One phenylalanine, on a strand of a YjcQ family protein from Eubacteriales, meets the starting nanobody in two ways: it packs against the CDR3 loop and pairs with it through backbone hydrogen bonds.

The target: MFKSTKEFDSAMKDILVQIRDGIAVNSLSSSIDEGDFNAALAECVDRRYLSGLSYQRTMDGKPHFSLTDVRVTYSGLTFIESH

The starting nanobody: QVQLQESGGGLVQAGGSLRLSCAASGSIYRIYGMGWYRQAPGKEREQVAGITRGGSTEYADSVKGRFTISRDNDTVYLQMNSLKPEDTAVYYCAAFAKESRRSPFDYIYWGQGTQVTVSS

That phenylalanine is target F65, with numbering sequential along each chain rather than by an antibody scheme. None of these binders was made or tested; all structures and outcomes are computed. Each variant edits the running best, initially the starting nanobody, and is compared with it.

What does Y59A+F105R do? Binder Y59 grazes target M59, while binder F105 sits against target V25, N26, L41, F65 and L67.

Result: It ranks far worse, with no reliable binding geometry. A charge in that largely hydrophobic patch is the likely problem, though the edits are not separated.

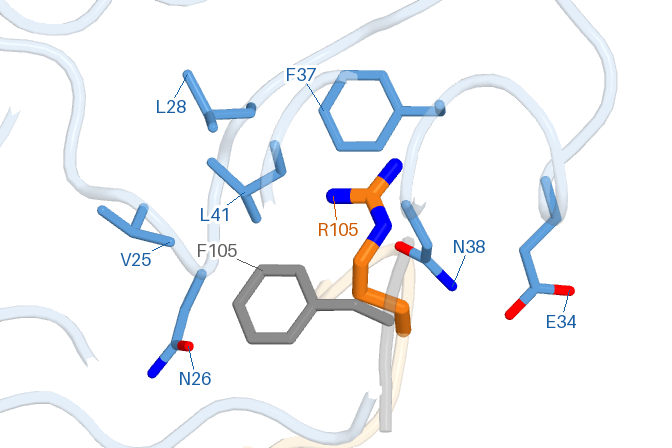
F105R (old side chain gray, new orange) near target V25, F37 and L41 (blue). Dashes in these pictures mark polar contacts in a single prediction; a bond that most other predictions lack is treated as absent in the text.

What about E99Q+S103T, at two CDR3 positions without lasting target contacts?

Result: The ranking hardly moves. Binder T103 only brushes target N26 and binder Q99 stays unengaged, so the interface changes little.

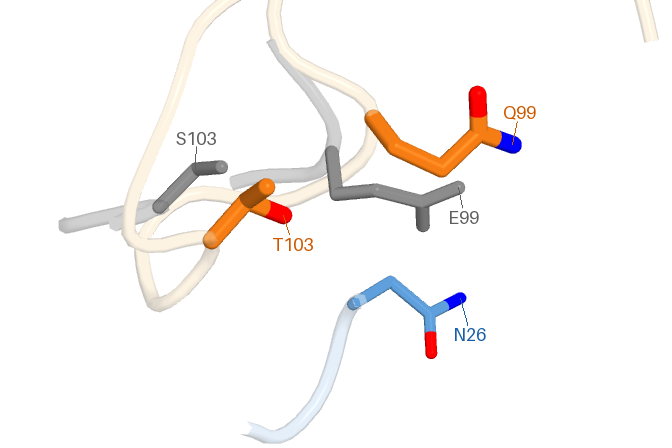
E99Q+S103T beside target N26.

How does S103H+F105Y fare? It enlarges the uninvolved serine and adds a hydroxyl to the ring lying against target V25 and L41.

Result: The variant ranks much lower and cannot be placed with confidence. Burying a hydroxyl may be costly, but the histidine could also contribute.

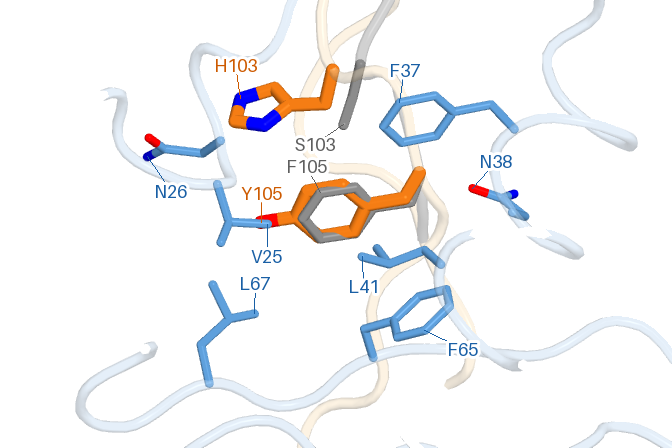
S103H+F105Y near target N26, L41 and F65.

What follows from P104R+I108V? The proline rests on target F37; the isoleucine lies along target H64, F65 and S66, backbone-bonded to F65.

Result: It ranks about level. Valine preserves the isoleucine's contacts, and arginine merely skims target E34. Elsewhere, binder Y32 gains target H64 while binder Q47 loses target M59, perhaps an even trade.

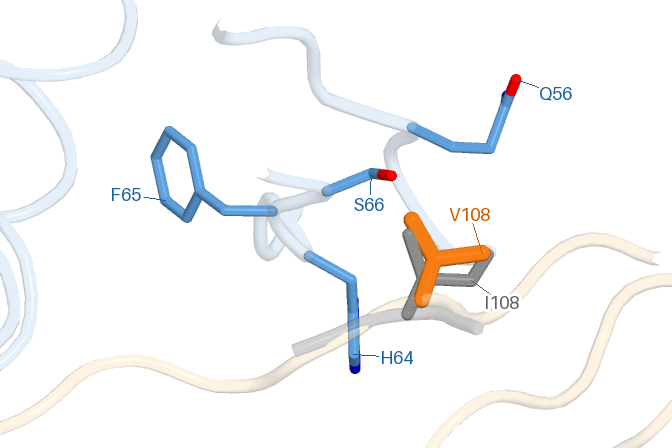
I108V against target H64, F65 and S66.

And F105W+I108L, which enlarges the ring on the hydrophobic patch and moves the branch of the side chain on target H64, F65 and S66?

Result: This pair is expected to hurt badly, and no dependable pose emerges. Tryptophan may be too bulky, although leucine's effect is unknown.

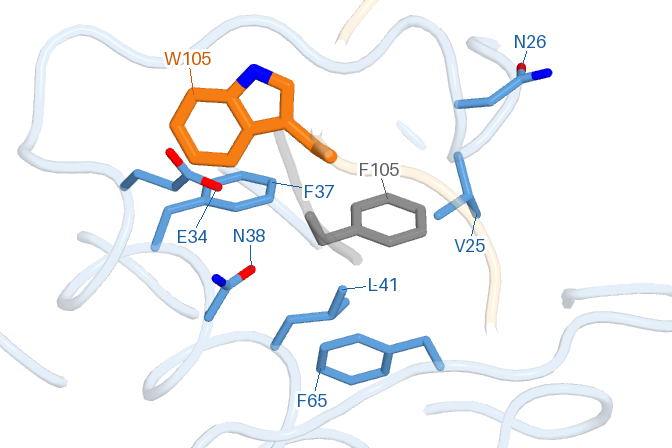
F105W, overlaid on the earlier design's pose, near target V25, F37 and L41.

What does P104A do alone, replacing the proline on target F37?

Result: It ranks worse. Alanine touches target E34 and F37, and its backbone hydrogen-bonds to target N38, so the contacts do not explain the drop.

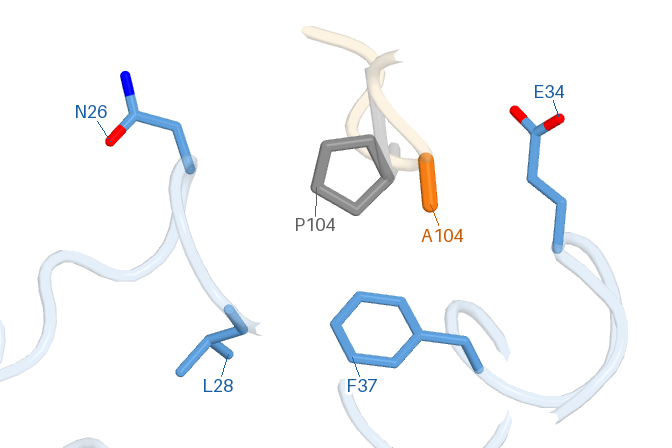
P104A near target E34 and F37.

How about P104Q+D106N? The proline touches target F37. The aspartate lies on target H64, pairs with F65 and forms a salt bridge with K62, close to negatively charged E34.

Result: It ranks higher and becomes the running best. Glutamine hydrogen-bonds to the backbone of target I32, touches E34 and F37, and bonds to N38 through its own backbone. Asparagine sheds both the salt bridge and the repulsion. Binder Y107 trades contact with target L67 for a hydrogen bond to N26. Either edit could drive the gain.

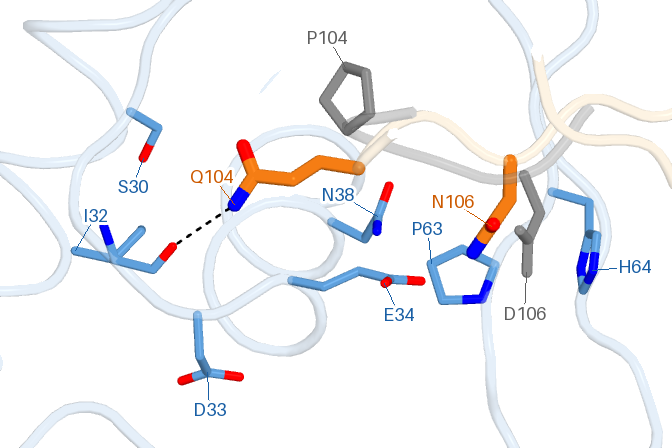
P104Q+D106N among target I32, E34, N38 and H64.

What happens with Y107W, at the tyrosine now bonded to target N26?

Result: The edit is expected to hurt. Tryptophan spreads over target V25, N26, F65 and L67 but loses the hydrogen bond, and binder F105 shifts toward target L28 and F37. The two rings may compete for space.

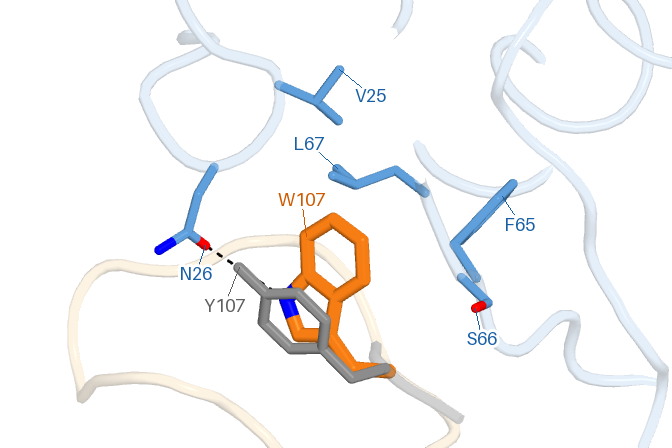
Y107W near target V25, N26 and L67.

Where does Y59W+F105L land? The tyrosine just reaches target M59, and the phenylalanine covers the hydrophobic patch.

Result: Roughly a tie. Tryptophan remains peripheral, while leucine meets target V25, F37 and F65, and binder Y107 loses its bond to target N26. The patch apparently does not require an aromatic ring.

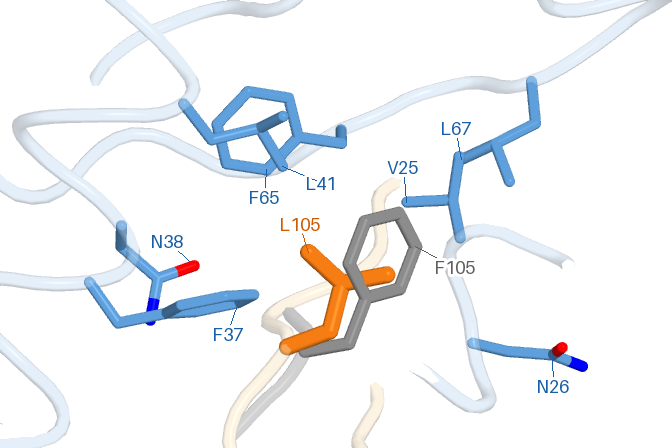
F105L against target V25, F37 and F65.

What of F105V alone, replacing the ring on target V25, N26, L41, F65 and L67?

Result: It ranks better and is carried forward. Valine contacts target V25, F37, L41 and F65. Binder E99 and S103 now reach target N26, and the backbone of binder N106 bonds to target N38. A compact side chain probably lets the loop settle closer.

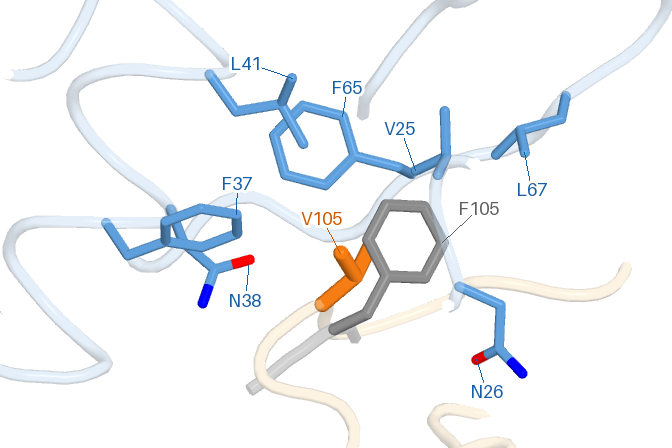
F105V among target V25, F37, L41 and F65.

What does Y107F change? The tyrosine hydrogen-bonds to target N26 and leans on L67.

Result: Little changes in the ranking. Phenylalanine lies against target V25, N26 and L67, perhaps offsetting the bonds to N26 lost from binder positions 107 and 103.

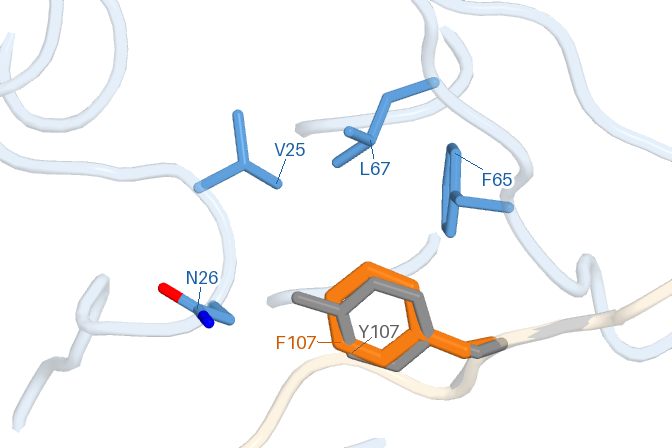
Y107F beside target V25, N26 and L67.

How does Q104L+N106Y compare? The glutamine bonds to the backbones of target S30 and I32 and touches F37; the asparagine rests on target H64.

Result: The pair ranks higher, making it the running best. Leucine lies on target S29, S30 and F37, while tyrosine spans target E34, N38, K62, P63 and H64. Both positions keep the bonds made by their own backbones. Fuller packing between helix and strand plausibly helps, though neither edit is isolated.

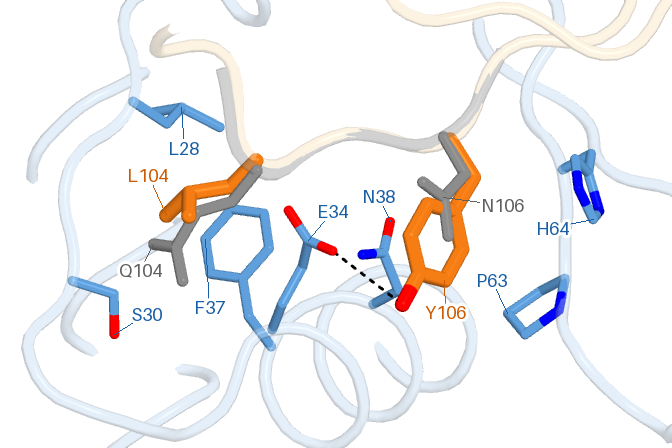
Q104L+N106Y among target S30, F37, N38 and H64.

What comes of F96L+I108Q? The phenylalanine covers target T58 and H64, and the isoleucine flanks H64, F65 and S66.

Result: It ranks far lower, without a trustworthy pose. Removing a ring and adding polarity may undo the packing around target H64; either edit might be responsible.

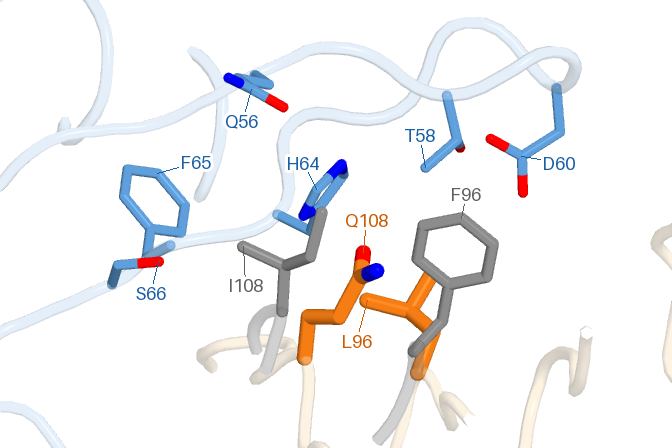
F96L+I108Q near target T58, H64 and S66.

What if V105F restores the original residue, where valine touches target V25, F37, L41 and F65?

Result: The reversal ranks far worse. The ring regains target L67 but leaves F37, binder S103 loses its bond to target N26, and binder Y106 loses target N38. The bulk likely props the loop away from the target.

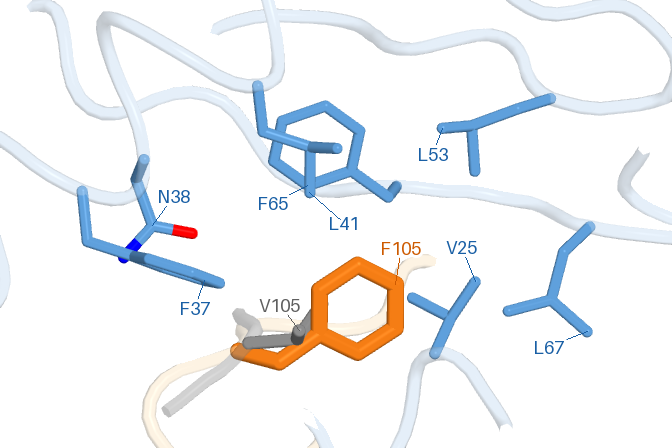
V105F among target V25, L41, F65 and L67.

How does F96Y+E99K do, with the phenylalanine on target T58 and H64 and the glutamate against N26?

Result: It ranks much the same. Both replacements keep those contacts, though binder Y37 loses a bond to the backbone of target R57. The hydroxyl and reversed charge seem tolerated.

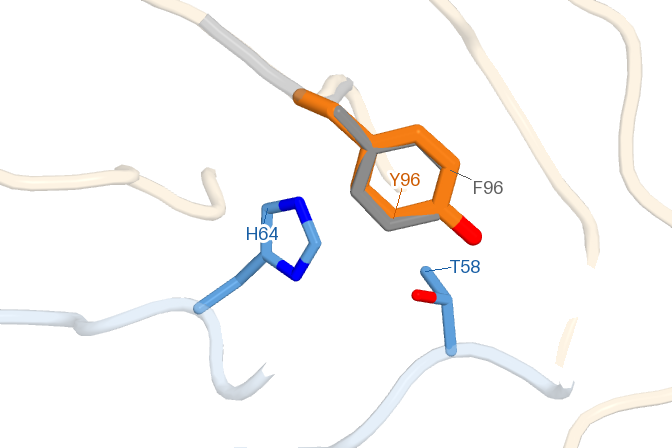
F96Y beside target T58 and H64.

What about Y59M+Y106G? The first tyrosine grazes target M59; the second stretches from target E34 and N38 to H64.

Result: This variant ranks lower. Methionine stays marginal, and glycine retains only the backbone pairing with target F65. Lost packing and added flexibility at binder position 106 are the likelier causes.

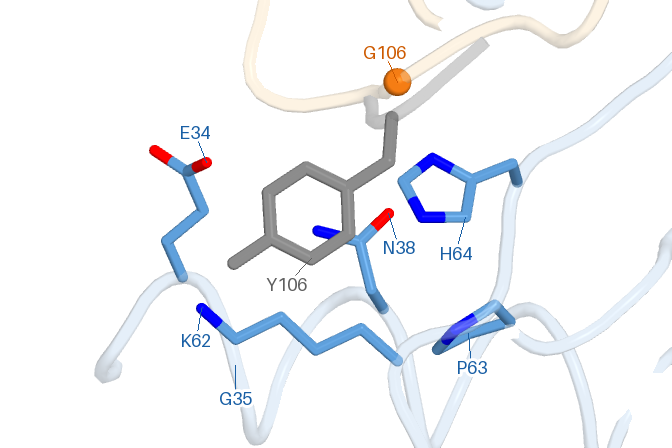
Y106G near target E34, N38, P63 and H64.

What does L104I do to the residue lying on target S29, S30 and F37?

Result: The ranking is essentially unchanged. Isoleucine makes the same contacts, suggesting either branching pattern fits, although binder V105 loses touch with target F37.

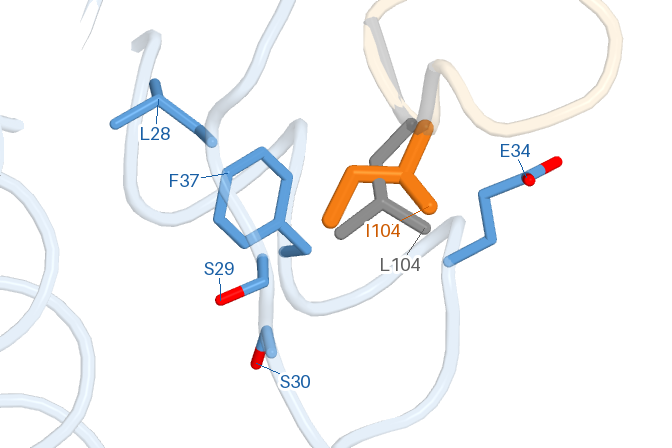
L104I against target S29, S30 and F37.

The overall best is the starting nanobody with P104L+F105V+D106Y. It ranks far better than the start, and its interface is predicted with confidence.

Its sequence: QVQLQESGGGLVQAGGSLRLSCAASGSIYRIYGMGWYRQAPGKEREQVAGITRGGSTEYADSVKGRFTISRDNDTVYLQMNSLKPEDTAVYYCAAFAKESRRSLVYYIYWGQGTQVTVSS

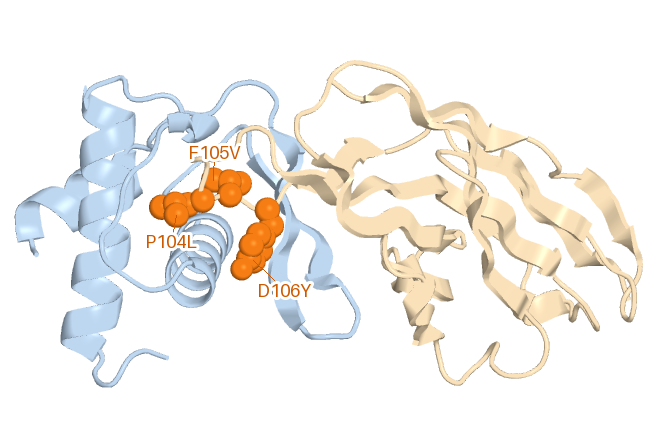
The final complex, target pale blue and binder pale orange, with side chains that differ from the start as orange spheres.

The predictions favor a CDR3 that pairs with the backbone of target F65 through binder positions 106 and 108 while lying close to target N26 and N38. On the binder, they favor compact, hydrophobic valine at 105, flanked by leucine or isoleucine at 104 and tyrosine at 106. Tyrosine or phenylalanine suits both 96 and 107, and isoleucine or valine suits 108. Binder K98 adds a salt bridge to target E34, though no variant probes its worth.

The predictions disfavor large or charged side chains at binder position 105, alanine at 104 and tryptophan at 107. Glycine at 106 and F96L+I108Q also look risky, on the evidence of paired edits. Extra contacts from one side chain are not enough here: the fit of the whole loop appears to matter more.